# Side-chain changes in a minibinder against a Bacillota ASCH domain-containing protein

Target, an ASCH domain-containing protein from Bacillota: MINVAEIITDPDFCQPYILYRKTTVFVGGRPKSSEKAIPRNGVIVAANTKDLLQVPEGDRAKGIIAVYDTEPLLVTNEAGISDEIEWREERYRLFQIWPYKDYGYYKALGERMVGD

Starting design, an 83-residue minibinder: SKERLIRLVRRDMRYLNAVQSGDEALTAEARRALASLSLDDLSEVEREAIRMTDRGLRGSPEERERIRGEFMEHAIASLVAMQ

In silico complex, binder last:
């Protein structure tokens, strides 16, 4: 059986990027955000037309990317802990994840954080 | 077959990357490979992938970036469908 992960890890497809894993810690009973920079290899492309249909029209102007990685990508709606990534000197916040674990990968959509 | 599709998409992504990066030797190879290719023995999935590559080789840098995304989605969807 040929696993889709073979494509995602192929050097002609994947590229290095930085994943910022966000955490909330409590200092003196107050929540504080922190992040850990994690070097990753994955496929990063501009979001295609189908991906953009899942994004509210007003958010599409921000710049949307799709990310494919063999390791988990995280989006949460509590404590505001979504992964962020750096790609081509821009920071993107992930807002949607598909955990295609049976196929050996995770897909995410990220929105550019600047100017909003 | 899955194996043939995988070899095709690996080759063609390399071609798209070569054109984008200005690799003249590999770009020339890519253009020759597509110009000489017979589509008769290929599946429709493979033909569609080749059509995307051809558009990318002929298109602008901006169009090539968009096509890389479409190509990736097509490759993944096709491999999943072959499960």
């Amino acid at each position: 059986m040929i696993n889709v992960a073979e494509i995602i890890t192929d050097p002609d497809f994947c590229q290095p990027y930085i994943l910022y894993r966000k955490t909330t810690v409590f200092v003196g009973g107050r929540p504080k955000s922190s992040e850990k920079a994690i070097p990753r290899n994955g496929v990063i492309v501009a979001a295609n037309t189908k991906d953009l249909l899942q994004v509210p029209e007003g958010d599409r102007a921000k710049g949307i990317i799709a990310v494919y990685d063999t390791e988990p990508l995280l989006v949460t709606n509590e404590a505001g802990i979504s992964d962020e990534i750096e790609w081509r000197e821009e920071r993107y916040r992930l807002f949607q994840i598909w955990p295609y674990k049976d196929y050996g990968y995770y897909k995410a959509l990220g929105e550019r954080m600047v100017g909003d | 077959s899955k194996e043939r599709l995988i070899r095709l998409v690996r080759r063609d992504m390399r071609y798209l990357n070569a054109v984008q990066s200005g690799d003249e030797a590999l770009t020339a190879e890519a253009r020759r490979a597509l110009a000489s290719l017979s589509l008769d023995d290929l599946s429709e999935v493979e033909r569609e992938a080749i059509r995307m590559t051809d558009r990318g080789l002929r298109g602008s840098p901006e169009e090539r970036e968009r096509i890389r995304g479409e190509f990736m989605e097509h490759a993944i969807a096709s491999l999943v469908a072959m499960q």

The binder met the target through helices 1 and 4. Helix 1 lay along the target's Ile2, Asp10, Asp12 and Phe13. Helix 4 crossed a largely hydrophobic surface that included target Val4, Ile7, Val43, Tyr68, Tyr103 and Tyr105, with Arg88 and Lys107 nearby. All structures and binding outcomes were computed, not measured. Each trial altered the current lead, the best design up to that point, and was compared with it.

## The binder's ends and the target's N-terminus

In trial 1, Leu79→Val/Val80→Met/Gln83→Lys left predicted affinity about the same. At the end of helix 4, Val79 settled against target Ile7, and Met80 reached target Val4 while keeping Tyr103. Lys83 traded target Tyr103 for Ile2, which binder Lys2 released. These gains and losses may have cancelled.

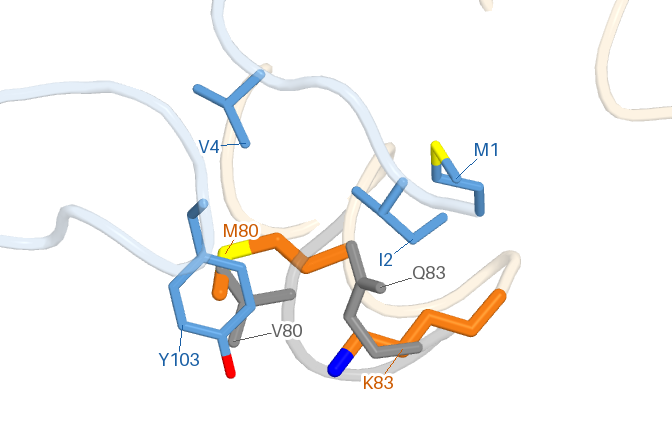
Val80→Met and Gln83→Lys near target Met1, Ile2, Val4 and Tyr103, with old side chains in gray, new ones in orange and target residues in blue. In every panel, a dashed line is a polar contact in that particular model; a bond that most other predictions lack is treated as absent in the text.

Glu3→Ile, in trial 2, was not expected to alter affinity. This helix 1 residue had only grazed target Ile2, and the hydrophobic replacement found no lasting partner.

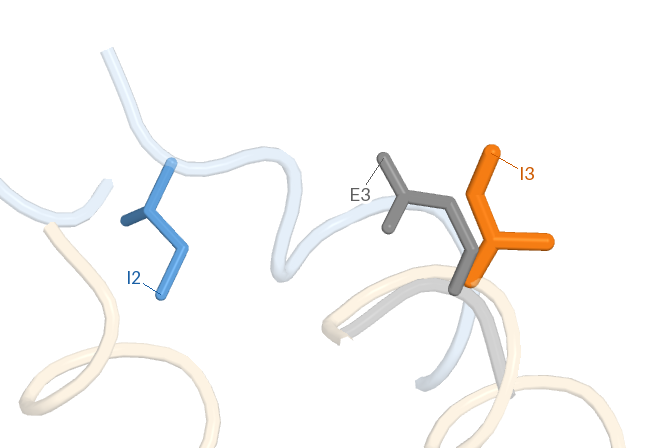
Glu3→Ile beside target Ile2.

Predicted binding also held steady with Ile6→Val/Glu65→Asp in trial 3. Val6 in helix 1 still rested on target Ile2, and Asp65 in helix 4 kept the salt bridge to target Arg88. Both shorter side chains could apparently do the same job.

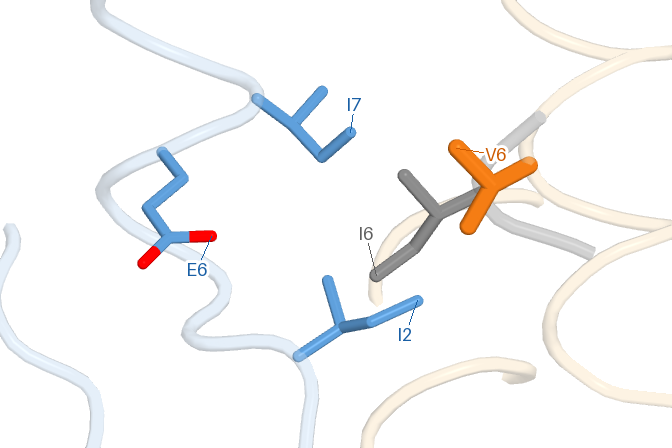
Ile6→Val with target Ile2, Glu6 and Ile7.

Trial 4, Gln83→Leu, was predicted to be neutral. The binder's terminal residue retained target Tyr103 and added Met1 and Ile2, but burying a flexible chain end may be worth little. The starting design remained the current lead.

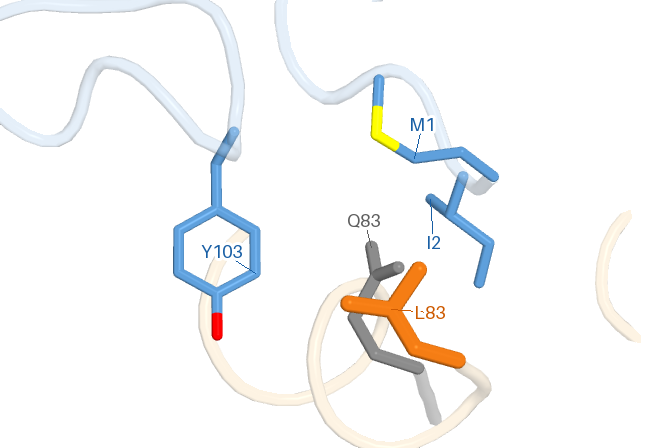
Gln83→Leu among target Met1, Ile2 and Tyr103.

## The face of helix 4 and the start of helix 1

In trial 5, Lys2→Arg/Glu73→Asp/Ile76→Tyr was expected to reduce affinity. No reliable bound arrangement emerged. In the current lead, Lys2 touched target Ile2, Glu73 formed a hydrogen bond to target Tyr68 and a salt bridge to Lys107, and Ile76 fitted against target Val4, Tyr68 and Tyr105. Aspartate may have been too short or tyrosine too bulky, but the changes were not separated.

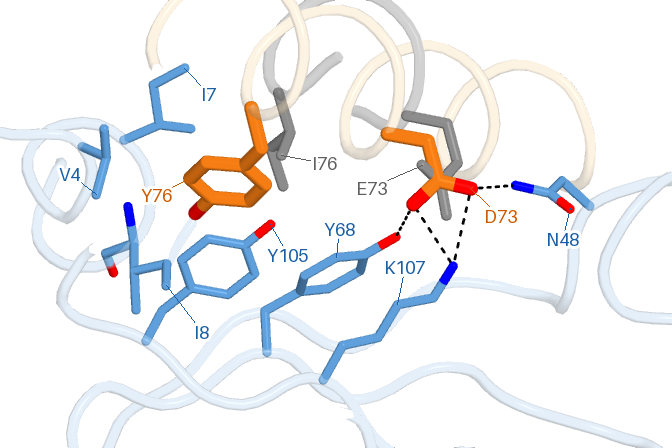
Ile76→Tyr and Glu73→Asp with target Val4, Ile7, Ile8, Asn48, Tyr68, Tyr105 and Lys107.

Ile6→Ala/Glu65→Gln/Arg68→Trp, in trial 6, gave a design expected to be a weaker binder. Its placement was again uncertain. Alanine offered less surface to target Ile2, glutamine lacked the charge that had paired with target Arg88, and tryptophan put a large ring nearby. Any of these could have outweighed relieving the repulsion between binder Arg68 and target Arg88.

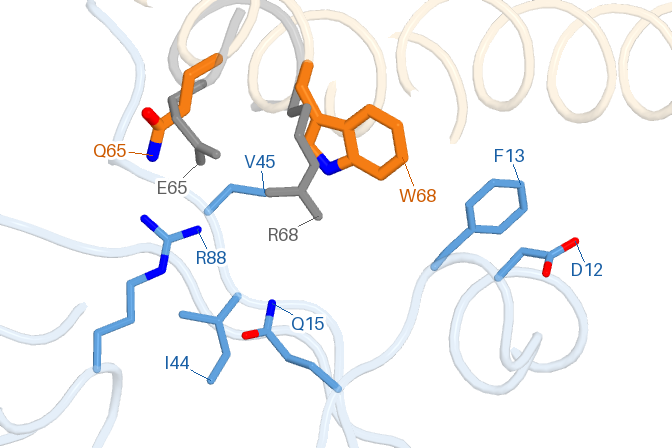
Arg68→Trp and Glu65→Gln near target Asp12, Phe13, Gln15, Ile44, Val45 and Arg88.

Trial 7, Glu3→Asp, made no appreciable difference to predicted affinity. The marginal contact with target Ile2 disappeared, as it had with isoleucine, suggesting that binder position 3 contributed little.

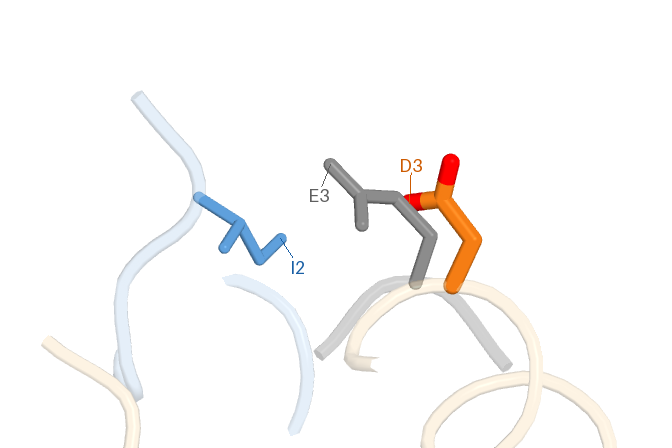
Glu3→Asp beside target Ile2.

With Lys2→Arg alone, in trial 8, predicted affinity rose, and this design became the current lead. The contacts did not explain why. Arg2 lost lysine's hold on target Ile2, and although binder Glu73 now leaned on target Tyr68, it had done so in trial 1 without benefit. The result did point to positions 73 and 76 as the likelier problem in trial 5.

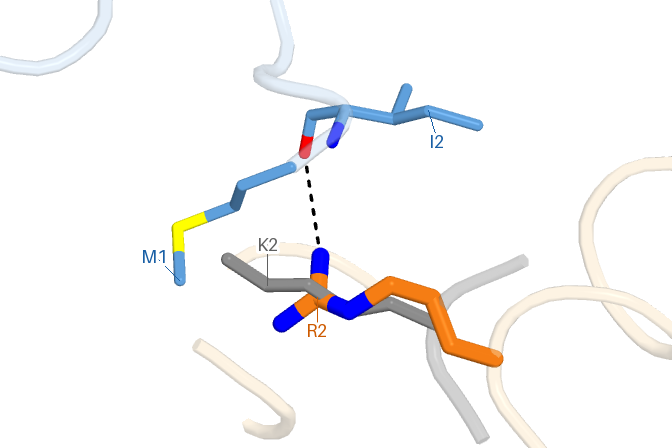
Lys2→Arg near target Met1 and Ile2.

Val80→Ile, in trial 9, was expected to bind about as well as the current lead and was not kept. Like methionine earlier, isoleucine added target Val4 to the Tyr103 contact. Binder Arg2 also formed a salt bridge with target Glu6, yet the added contacts brought no clear gain.

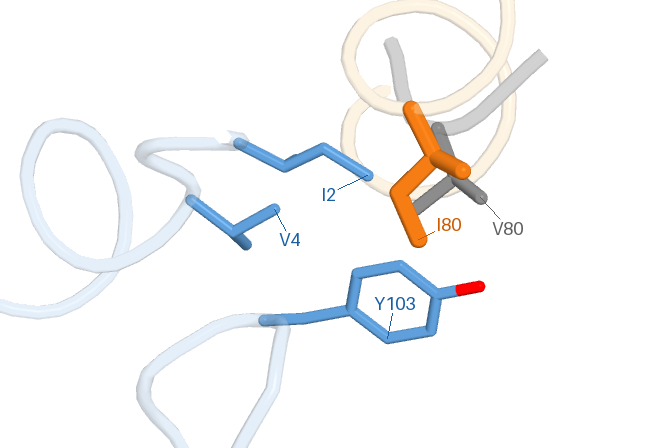
Val80→Ile with target Ile2, Val4 and Tyr103.

## Around target Ile7 and the Asp10–Phe13 loop

Trial 10, Ile6→Val/Arg10→Leu/Leu79→Phe, was predicted to diminish binding. The complex could not be modelled with confidence. Leucine could not replace the salt bridge from binder Arg10 to target Asp10, and phenylalanine may have crowded target Ile7, where Leu79 had rested. Val6, tolerated in trial 3, was a less likely cause.

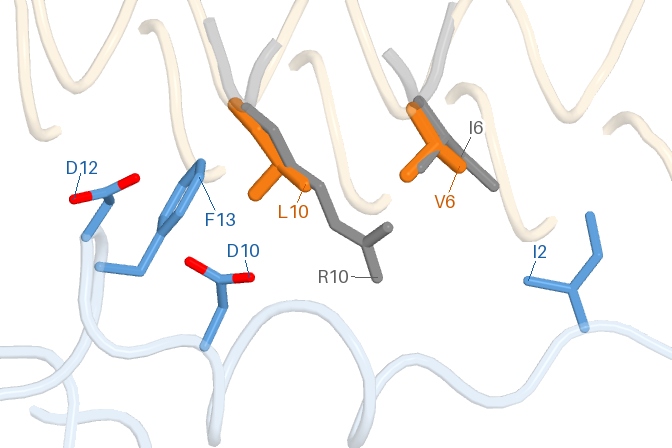
Arg10→Leu and Ile6→Val with target Ile2, Asp10, Asp12 and Phe13.

Predicted affinity fell with Met13→Leu/Met72→Thr/Gln83→Ser in trial 11. Leu13 preserved the contact with target Phe13, and Ser83 touched target Ile2. Met72 in helix 4 had spanned target Ile7, Phe13, Val43 and Tyr68, whereas the short, polar threonine only brushed Phe13, Val43 and Val45. Underfilling this hydrophobic patch was the most plausible cause, though it was not tested alone.

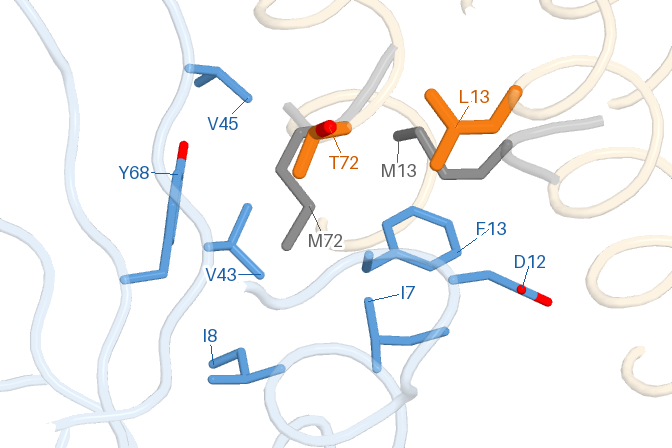
Met72→Thr and Met13→Leu with target Ile7, Ile8, Asp12, Phe13, Val43, Val45 and Tyr68.

Ile76→Phe, in trial 12, was expected to reduce affinity. The ring kept target Val4 and Tyr68 and reached Ile7 and Ile8, but gave up Tyr105. Binder Met72 and Glu73 also stopped packing against target Tyr68. An aromatic side chain thus seemed to disturb its neighbours' fit, as tyrosine may have done in trial 5.

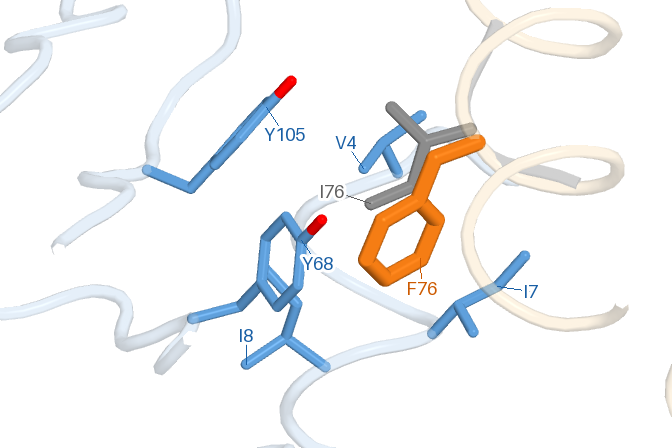
Ile76→Phe among target Val4, Ile7, Ile8, Tyr68 and Tyr105.

In trial 13, Arg14→Glu/Arg68→Lys caused a large fall in predicted affinity. No dependable binding geometry was found. Binder Arg14 had lain against target Asp12, so glutamate probably brought like charges together. Lysine at binder position 68 preserved the positive charge near target Arg88 but lacked arginine's broad, flat end.

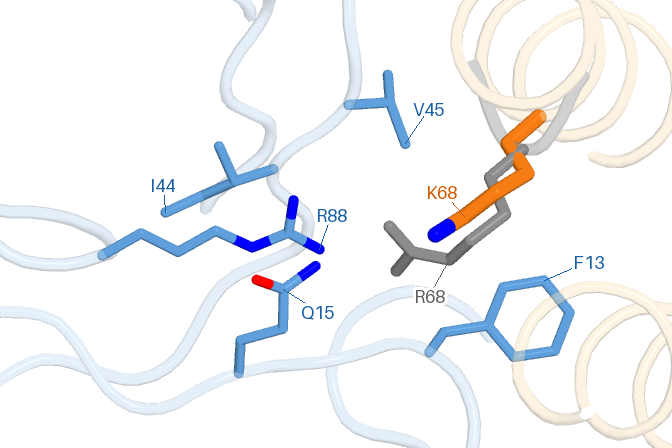
Arg68→Lys near target Phe13, Gln15, Ile44, Val45 and Arg88.

The Leu79→Tyr design of trial 14 was expected to be a weaker binder. Tyrosine kept target Ile7, spread onto Ile2, Asn3 and Val4, and formed a hydrogen bond with Glu6, while binder Glu73 lost its packing on target Tyr68. These contacts did not readily explain the decline, but together with trial 10 they suggested that a ring fitted poorly here.

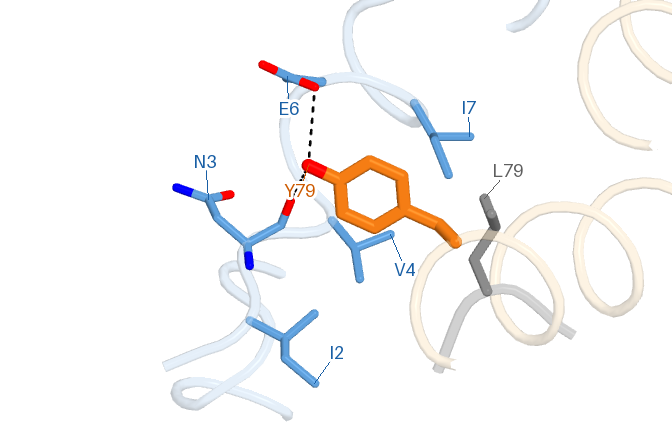
Leu79→Tyr with target Ile2, Asn3, Val4, Glu6 and Ile7.

Arg14→Asn/Arg68→Asn, in trial 15, was predicted to diminish binding sharply. The binder again had no well-defined position. Neutral asparagine would not repel target Asp12, so repulsion alone could not account for both this result and trial 13. At least one of the arginines probably supplied useful reach or charge, although neither was changed by itself.

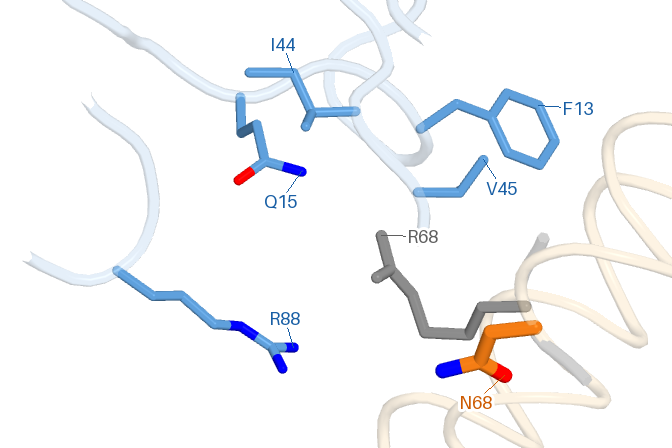
Arg68→Asn near target Phe13, Gln15, Ile44, Val45 and Arg88.

## The flanks of the two helices

In trial 16, Ile6→Phe/Glu70→Asp was expected to enhance affinity, and both changes were carried forward. Binder Ile6 had no stable contact in the current lead, whereas Phe6 lay against target Glu6 and Ile7. In helix 4, Glu70 had barely reached target Asn48, but Asp70 packed against it and formed hydrogen bonds with target Thr49, including its backbone. Binder Arg2 also paired with target Glu6. The ring may have filled a gap and the shorter acid may have been better aligned, but their shares could not be separated.

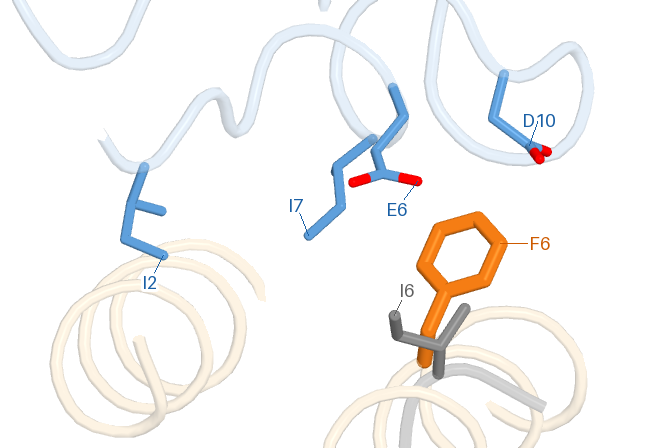
Ile6→Phe with target Ile2, Glu6, Ile7 and Asp10.

Val9→Leu, in trial 17, was predicted to boost binding and produced the next lead. Leu9 in helix 1 touched target Phe13 less than valine had, but binder Phe71 in helix 4 gained a contact with that ring. The benefit may therefore have been indirect, through repacking between the helices.

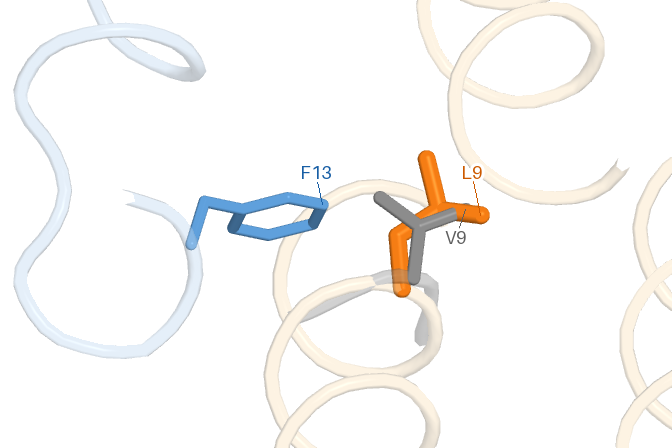
Val9→Leu beside target Phe13.

Predicted affinity rose with Val80→Ile/Met82→Ala/Gln83→Asn in trial 18, and all three changes were kept. Ile80 added target Val4 to Tyr103, Asn83 rested on target Ile2 where glutamine had only skimmed it, and position 82 made no steady contact before or after. Because Val80→Ile alone had been neutral in an earlier lead, no single change could be credited.

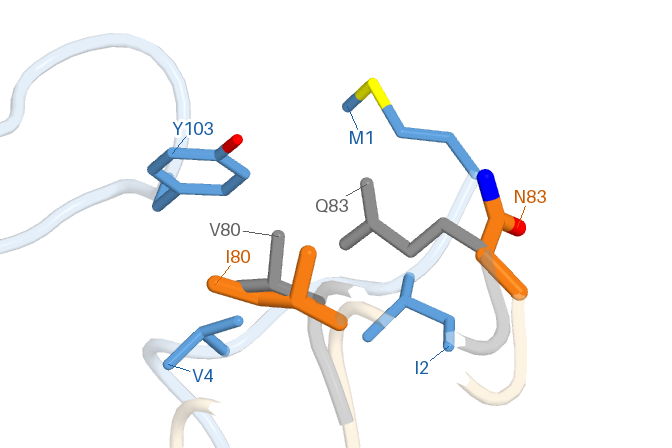
Val80→Ile and Gln83→Asn with target Met1, Ile2, Val4 and Tyr103.

## The overall interface

The best design came from trial 18 and carried Lys2→Arg/Ile6→Phe/Val9→Leu/Glu70→Asp/Val80→Ile/Met82→Ala/Gln83→Asn. Its interface was confidently modelled, and it was expected to be a much stronger binder than the starting design.

Final design: SRERLFRLLRRDMRYLNAVQSGDEALTAEARRALASLSLDDLSEVEREAIRMTDRGLRGSPEERERIRGDFMEHAIASLIAAN

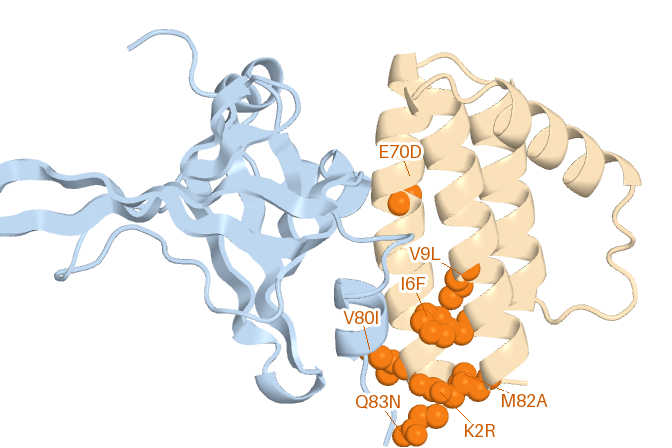
The final complex, with the target in pale blue, the binder in pale orange and side chains that differ from the start as orange spheres.

The predictions favored an aliphatic core on helix 4: a long hydrophobic side chain at binder position 72 against target Phe13, Val43 and Tyr68, Ile76 against target Val4, Tyr68 and Tyr105, and medium-sized side chains at 79 and 80. Binder Met13 and Phe71 further enclosed target Phe13, with leucine preferred to valine at nearby position 9.

Around this core, the favored designs placed binder Arg2, Arg10 and Arg14 toward target Glu6, Asp10 and Asp12, and retained Arg68 against target Val45 despite the neighbouring Arg88. They had acids at binder positions 65 and 73 for target Arg88 and Lys107. Binder Phe6 against target Ile7 and Asp70 at target Thr49 were favored as a pair.

The clearest changes to avoid were aromatic rings at binder positions 76 and 79 and replacing Arg14 and Arg68 together. Shortening Met72 or removing the charge of Arg10 was also suspect, although each was tried only alongside other changes. Single changes at binder positions 3 and 83 made little predicted difference.